# An antibody against a tryptophan and its neighbouring helices

A tryptophan on a strand stands out in an otherwise mostly helical site on the target, a plasmid stabilization protein from Dyadobacter. The binder is an antibody Fv. All structures and outcomes here are computed, and none has been tested at the bench.

Target sequence: MALKIIWSPRALDNFQNVIAYLEESWDEQVIRTFVKRTEKIIKIVAEHPEIFRLVSKKRQIREAVITKHNLLIYKATDTHILLLAIFDTRQHPRRKRIF

Starting design: VH: QVQLQQSAAELARPGASVKMSCKASGYIFAVFIIHWIKQRPGQGLEWIGYIFPAIGGTEYNQKFRDKTTLTADKSSSTAYMQLSSLTSEDSAVYYCARRRNAKNLLDYWGQGTLVTVSA VL: QAVVTQESALTTSPGETVTLTCRSSTGADFANNYVNWVQEKPDHLFTGLIGGTSNRIPGVPARFSGSLIGDKAALTITGAQTEDEAIYFCALIPHFGAVFGGGTKLTVL

Computed backbone of the complex, before any changes:
């Protein structure tokens, strides 16, 4: 009964940027962990779209924690899950972790 | 140590389909995009598309969207490209190349798979 | 869809500095897009040289460098060697898509 997952361009770009950041630190195991956690959360969302916190009741937008630093923003429709974004919870311009 | 080993040359008839492979080693396969590129004799390179194995996400050049299917098997660290409804225009060498996510570097290329379509 | 244009052929001599260029037909700003340079040697041997416009891939000789010159991307070979005789492709590789140039045949005599 899992809904189909559709990645918006923004969410895909966010995901790739997290991985690109982790590539620069050469932390291969952290990359693997992040990807596995993302996959796990997306599977849960596909099977139980209502399980995570509602952040916009009008637009039916929800958030799920991937890691302490990354949130998955999504919207469920009758037919699919639209992945809207992956936010870094520490984000501000020129963040120290980007160095 | 990073290697992309592509499958052997294919000889096919018009209208058939072929599926070629690109087996990766020496890195975490799932987290790097694999691009597929076509080179016809005496021609430059044409971008076909890419796959992001971790999420199964694909992007295709519009020219190839109805011609190609890109898939990946994370357990075997192998990317696949299927070409359908073959014509003589599909006779070419096909490459896989790894793209790093940082700065979109195409750092490692496979050796190519020759496809020959003949009546 | 952008068209990427390169010189069809260039000739140089061992020890000389040669610059290959890459231009987009749409006037796209290469500063906002990542440029790759790829070398093709005989028997379809492809090797990545430069990515991110100027980042030399590990193991690539220091004589290869990438830059922007005006509205063009450039690959410069400082002190060309006979082994550098090859076809060089530039590619515009944003996050979504890719466009390859037609390639420059470099002859080293």
């Amino acid at each position: 009964m899992a809904l189909k997952i559709i990645w918006s361009p923004r969410a895909l770009d966010n995901f790739q940027n997290v991985i690109a950041y982790l590539e620069e630190s050469w932390d291969e195991q952290v990359i693997r962990t992040f990807v596995k956690r993302t996959e796990k959360i997306i599977k849960i969302v596909a099977e139980h779209p209502e399980i995570f916190r509602l952040v916009s009741k009008k637009r039916q937008i929800r958030e799920a924690v991937i890691t302490k630093h990354n949130l998955l923003i999504y919207k469920a429709t009758d037919t699919h899950i639209l992945l809207l974004a992956i936010f870094d919870t520490r984000q501000h311009p020129r963040r120290k972790r980007i160095f | 140590q990073v290697q992309l080993q592509q499958s052997a040359a294919e000889l096919a008839r018009p209208g058939a389909s072929v599926k070629m492979s690109c087996k990766a080693s020496g890195y975490i396969f799932a987290v790097f995009i694999i691009h597929w590129i076509k080179q016809r004799p005496g021609q430059g390179l044409e971008w076909i598309g890419y796959i992001f194995p971790a999420i199964g996400g694909t992007e295709y050049n519009q020219k190839f969207r109805d011609k190609t299917t890109l898939t990946a098997d994370k357990s075997s660290s192998t990317a696949y490209m299927q070409l359908s409804s073959l014509t003589s225009e599909d006779s070419a060498v096909y490459y896989c190349a790894r793209r790093r996510n940082a700065k979109n570097l195409l750092d490692y290329w496979g050796q190519g798979t020759l496809v020959t379509v003949s009546a | 869809q952008a068209v990427v244009t390169q010189e069809s052929a260039l000739t140089t001599s061992p020890g000389e500095t040669v610059t290959l260029t890459c231009r987009s037909s749409t006037g796209a700003d290469f500063a906002n897009n990542y440029v790759n340079w790829v070398q093709e040697k005989p028997d379809h041997l492809f090797t990545g040289l430069i990515g991110g416009t100027s980042n030399r891939i590990p193991g690539v000789p220091a004589r290869f460098s990438g830059s922007l010159i005006g509205d063009k991307a450039a690959l410069t070979i400082t002190g060309a060697q006979t082994e550098d005789e090859a076809i060089y492709f530039c590619a515009l590789i944003p996050h979504f898509g890719a466009v390859f140039g037609g390639g420059t045949k470099l002859t080293v005599l």

Numbering runs sequentially along each chain. Binder residues carry VH or VL, and unlabelled residues belong to the target. Each mutant is compared with the reference, the best design so far.

At the outset, VH I55 lies against W7 and F15, with VH F52 against F15 and Q16. CDR-H1 meets E23, E28, I31 and V35, while CDR-H3 reaches I19, A20 and E23. CDR-L3 covers P9, L12 and D13, and framework residue VH K74 forms a salt bridge with E39.

## CDR-L3 and the VH loops

The first replacement is VL G97→T, and the predicted hold is neither tighter nor looser. Neither residue makes steady contact with the target. VH N101 loses a hydrogen bond to E23 at no apparent cost, and the starting design remains the reference.

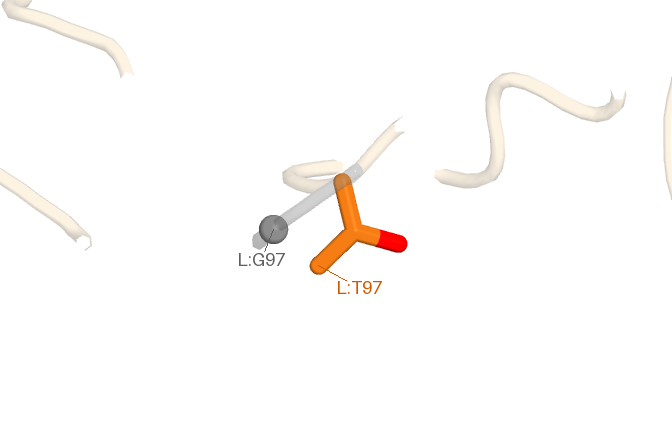
VL G97→T, with no target residue near enough to draw; close-ups show old side chains in gray, new ones in orange and target residues in blue. Each close-up shows one of several predicted models, with close polar atoms joined by dashes; the text goes by what most predictions agree on, which may be fewer bonds.

If VH V31→I, I33→Q, G57→H and A102→P are introduced, binding is predicted to improve. VH H57 reaches L12, which glycine did not, and VH P102 settles against A20. VH I31 keeps valine's partners, I31 and V35, while VH Q33 still only grazes Q16. The added packing may outweigh VH N101's lost contacts with I19 and E23, though no single replacement can be credited. This mutant becomes the reference.

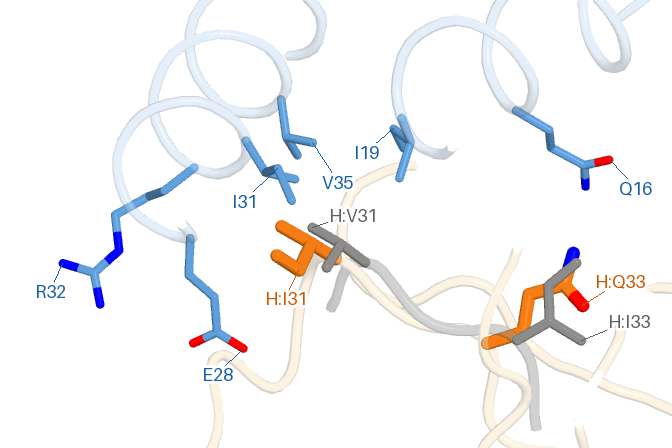
VH V31→I and I33→Q beside Q16, I19, E28, I31, R32 and V35.

Against the reference, the mutant with VH I28→L, I31→V, F32→S and A54→D ranks lower for predicted binding. It yields no reliable pose, so any explanation is tentative. Serine gives up the ring that lay against E23, and aspartate may bring a negative charge too near E39.

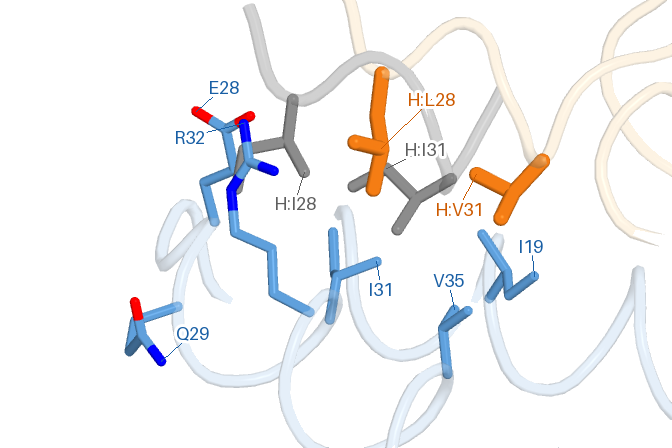
VH I31→V and I28→L beside I19, E28, Q29, I31, R32 and V35.

With VH I28→L and VL H95→G, the modelled hold is looser. VH L28 keeps E28 but trades R32 for I31. Glycine abandons the packing and hydrogen bond that VL H95 offered D13. That loss may matter, although the two replacements cannot be separated here.

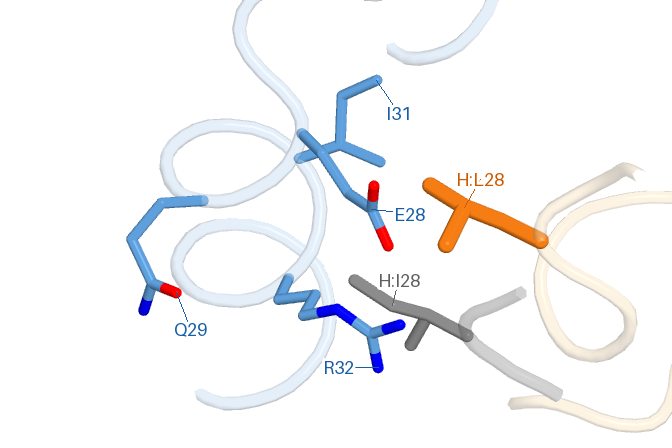
VH I28→L beside E28, Q29, I31 and R32.

## Around W7, F15 and E23

Introducing VH F32→Y, I55→F and N101→I with VL H95→G leaves predicted binding about the same. VH F55 retains W7 and F15 and extends to T38, E39 and I42. VH Y32 adds a hydrogen bond to E23, and VH I101 spreads from A20 to Q16 and I19. However, VL G95 again gives up D13, and VH R100 loses its salt bridge with E23. Gains and losses may cancel, and the reference stands.

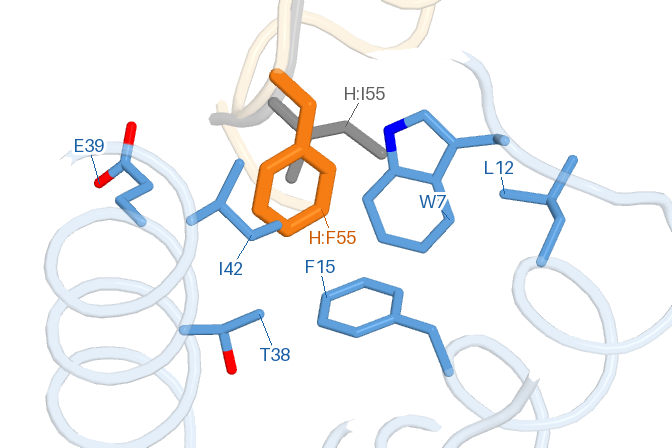
VH I55→F beside W7, L12, F15, T38, E39 and I42.

The mutant carrying VH I31→V, Q33→E and I55→F with VL A98→W ranks level with the reference in the prediction. VH F55 makes the same broad contact, VH E33 hydrogen-bonds to Q16, and VH V31 exchanges I31 for I19. VL W98, like alanine, finds no steady partner, and VL F96 slips off L12. The extra contacts bring no net benefit, so nothing is kept.

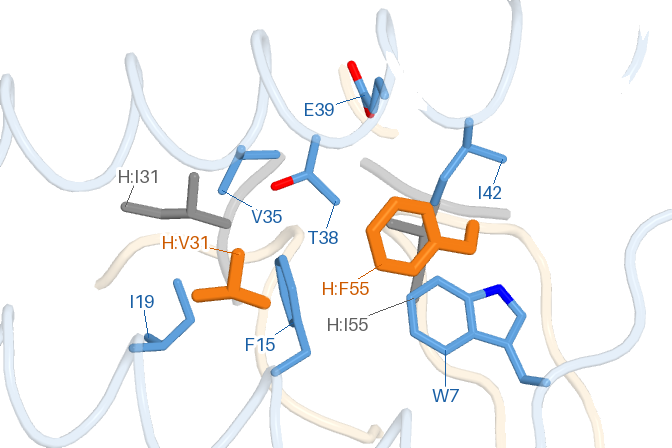
VH I55→F and I31→V beside W7, F15, I19, V35, T38, E39 and I42.

Next come VH I31→L, F52→V, A54→G and R100→K, and the predicted hold is far looser. No dependable pose emerges. Valine probably cannot cover F15 and I19 as VH F52 does, and lysine may not reproduce arginine's salt bridge with E23, but the cause is unresolved.

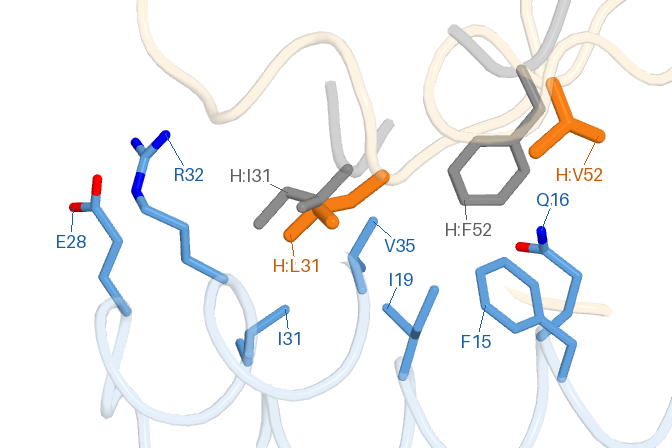
VH I31→L and F52→V beside F15, Q16, I19, E28, I31, R32 and V35.

If VH F32→H is introduced alone, the computed verdict is improvement. Phenylalanine merely rests against E23, whereas histidine hydrogen-bonds to it, and a polar ring plausibly suits a carboxylate better. Tyrosine also bonded there without a net gain, but other replacements accompanied it. Elsewhere, VL H95 gains P9 and VH F52 loses I19. VH H32 joins the reference.

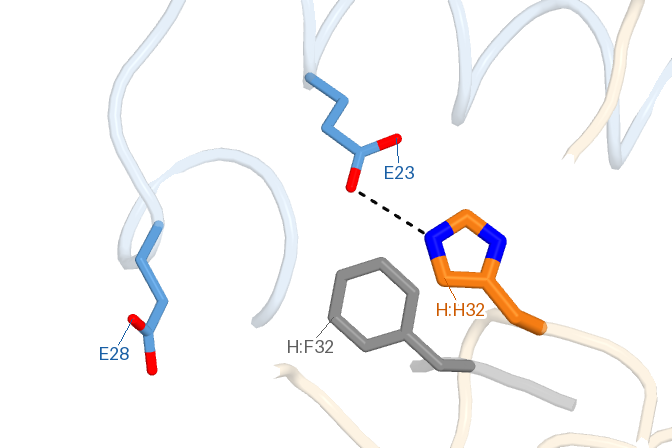
VH F32→H beside E23 and E28.

Measured against this reference, the mutant with VH I28→S, F52→Y, A54→L and I55→R ranks far lower for predicted binding. Its placement is too uncertain to read contacts from. Three hydrophobic residues that met the target become more polar, and arginine may be especially ill suited to isoleucine's place against W7 and F15.

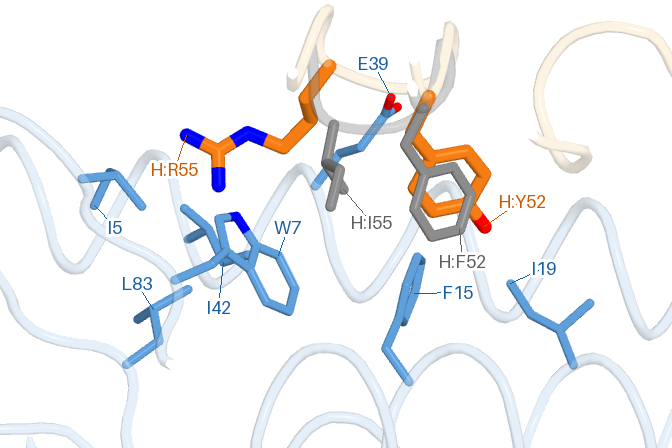
VH F52→Y and I55→R, overlaid on the reference pose, beside I5, W7, F15, I19, E39, I42 and L83.

## The flanks of the site

With VH A30→I and N101→Y, the modelled hold is tighter. VH N101 only brushed Q16 and A20, but tyrosine packs against Q16 and N17 and hydrogen-bonds to D13, while VL H95 stops packing there. VH I30 lightly touches R32 and V35, where alanine had no steady contact. The contacts suggest that tyrosine contributes more, though neither is tested alone. Both are carried forward.

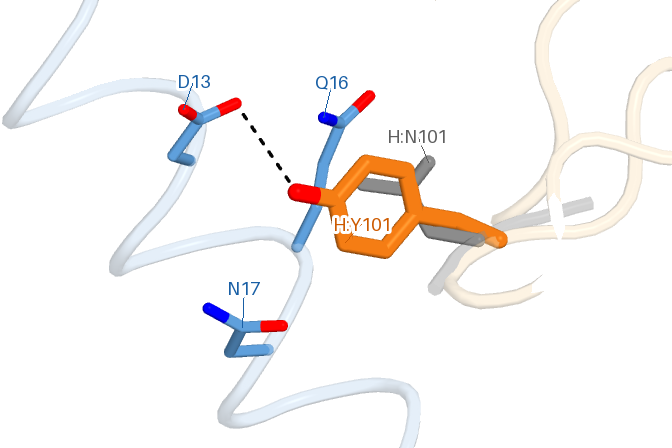
VH N101→Y beside D13, Q16 and N17.

Introducing VH I30→V and Y50→F makes no appreciable difference to predicted binding. VH V30 just brushes R32, and VH F50 packs against L12, which tyrosine only skimmed. Small packing gains may offset the loss of the salt bridge between VH K74 and E39. The reference is unchanged.

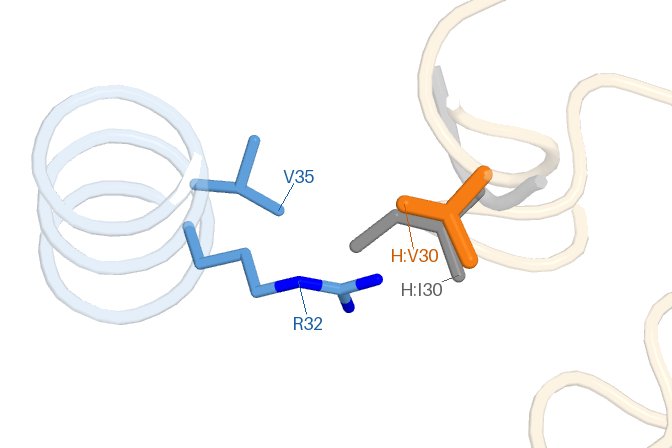
VH I30→V beside R32 and V35.

## CDR-H2 against the aromatic patch

The mutant pairing VH F52→L with I55→F ranks above the reference for predicted binding. Leucine keeps F15 but releases L12 and Q16, while VH F55 again stretches from W7 and F15 to T38, E39 and I42. Earlier mutants with VH F55 retained VH F52 and gained nothing overall. The ring may work best with a smaller neighbour, although those mutants differed elsewhere too. The pair enters the reference.

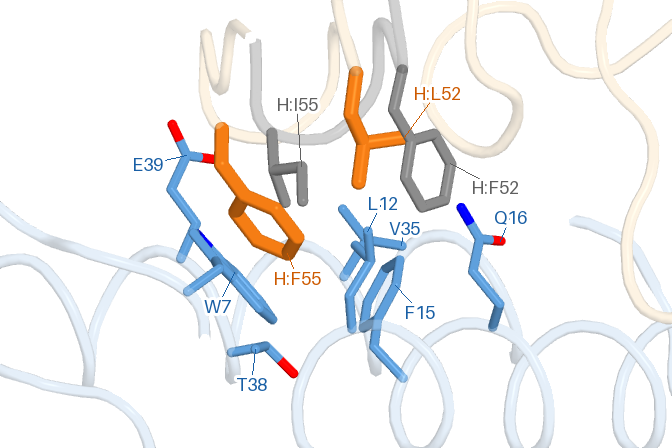
VH I55→F and F52→L beside W7, L12, F15, Q16, V35, T38 and E39.

With VH L52→I and F55→K, the computed hold is far looser, and no credible pose is found. Lysine, like arginine earlier, would put a charge against W7 and F15, apparently without rescue from nearby E39. Isoleucine branches closer to the backbone than leucine and may also fit poorly.

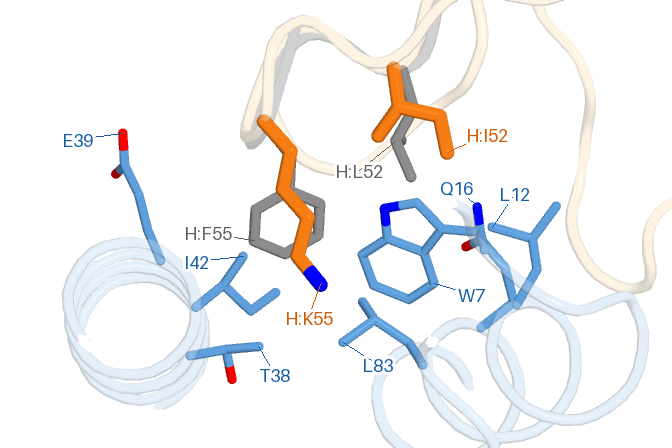
VH F55→K and L52→I, overlaid on the reference pose, beside W7, L12, Q16, T38, E39, I42 and L83.

If VH L52→F, F55→Y and P102→G are introduced with VL F96→T, the prediction is severe impairment. VH F52 regains L12 and Q16, but VH Y55 keeps only W7 and F15. VH G102 barely reaches A20, and VL T96 loses phenylalanine's packing on P9 and L12. Thinner hydrophobic coverage in both chains is a likely explanation.

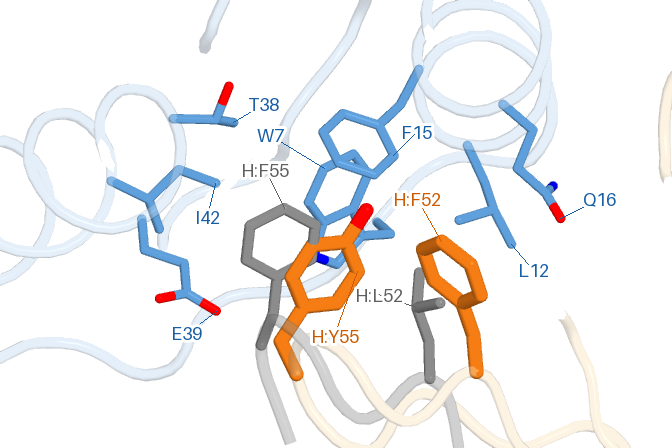
VH F55→Y and L52→F beside W7, L12, F15, Q16, T38, E39 and I42.

On its own, VH L52→W ranks below the reference for predicted binding. Tryptophan touches W7, L12 and Q16 as well as leucine's partner F15, so lost contact does not explain the result. Crowding beside VH F55 is one possibility, and leucine stays.

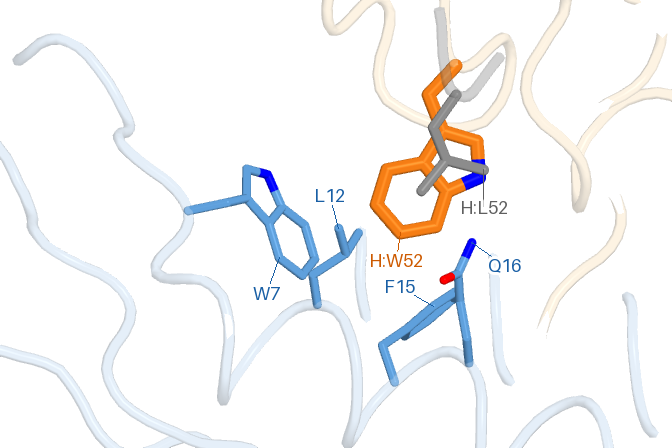
VH L52→W beside W7, L12, F15 and Q16.

## The helix from L12 to N17

With VH Q33→L and Y101→R, the predicted hold is tighter. Leucine packs against L12, which glutamine only grazed, giving that hydrophobic residue a matching partner. Arginine keeps Q16 and exchanges tyrosine's hydrogen bond to D13 for one to N17, with no salt bridge seen. VH F55 also gains V35. Either replacement could be responsible, and both are kept.

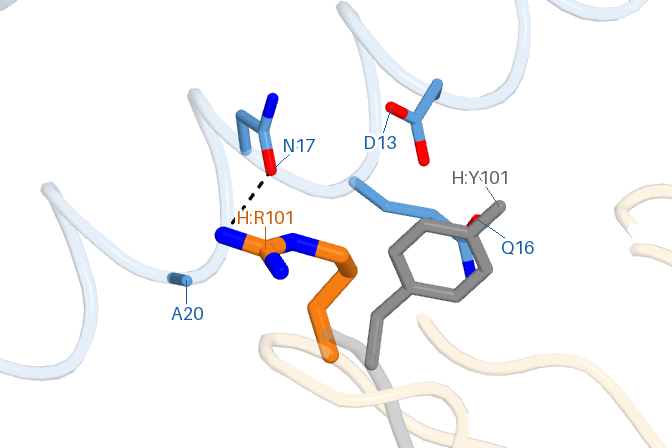
VH Y101→R beside D13, Q16, N17 and A20.

## The whole interface

This last mutant is the best overall, with a confidently modelled interface and far better predicted binding than the start. It carries VH I30, I31, H32, L33, L52, F55, H57, R101 and P102, with VL unchanged.

Final design: VH: QVQLQQSAAELARPGASVKMSCKASGYIFIIHLIHWIKQRPGQGLEWIGYILPAFGHTEYNQKFRDKTTLTADKSSSTAYMQLSSLTSEDSAVYYCARRRRPKNLLDYWGQGTLVTVSA VL: QAVVTQESALTTSPGETVTLTCRSSTGADFANNYVNWVQEKPDHLFTGLIGGTSNRIPGVPARFSGSLIGDKAALTITGAQTEDEAIYFCALIPHFGAVFGGGTKLTVL

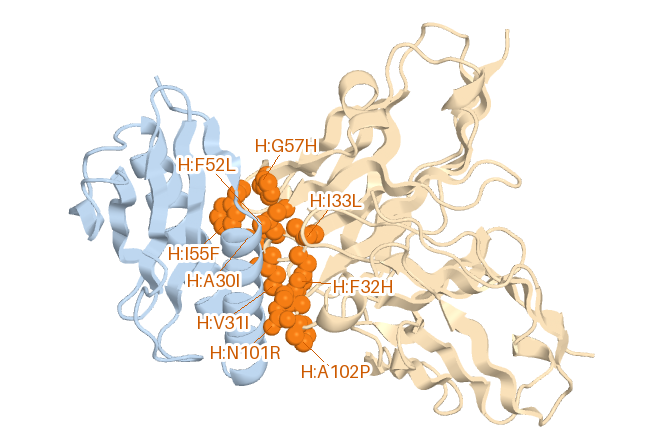
The final complex, with the target pale blue, the binder pale orange and side chains that differ from the start as orange spheres.

The predictions favor a hydrophobic centre. VH F55 spans W7, F15, V35, T38 and E39, supported by VH H57 on W7 and a medium-sized leucine at VH 52 on F15. VH L33 and VL F96 cover L12, VL H95 and F96 meet P9, and isoleucines at VH 28 and 31 lie against I31.

Around that centre, they favor polar partners: histidine at VH 32 for E23, and a long, hydrogen-bonding side chain at VH 101 along Q16 and N17. VH K74 retains its salt bridge with E39.

They disfavor tryptophan at VH 52. On weaker evidence, from combined replacements, they also argue against positive charge at VH 55, valine or isoleucine at VH 52, and removing the ring at VL 96. Throughout, a suitable fit appears to matter more than simply touching more of the target.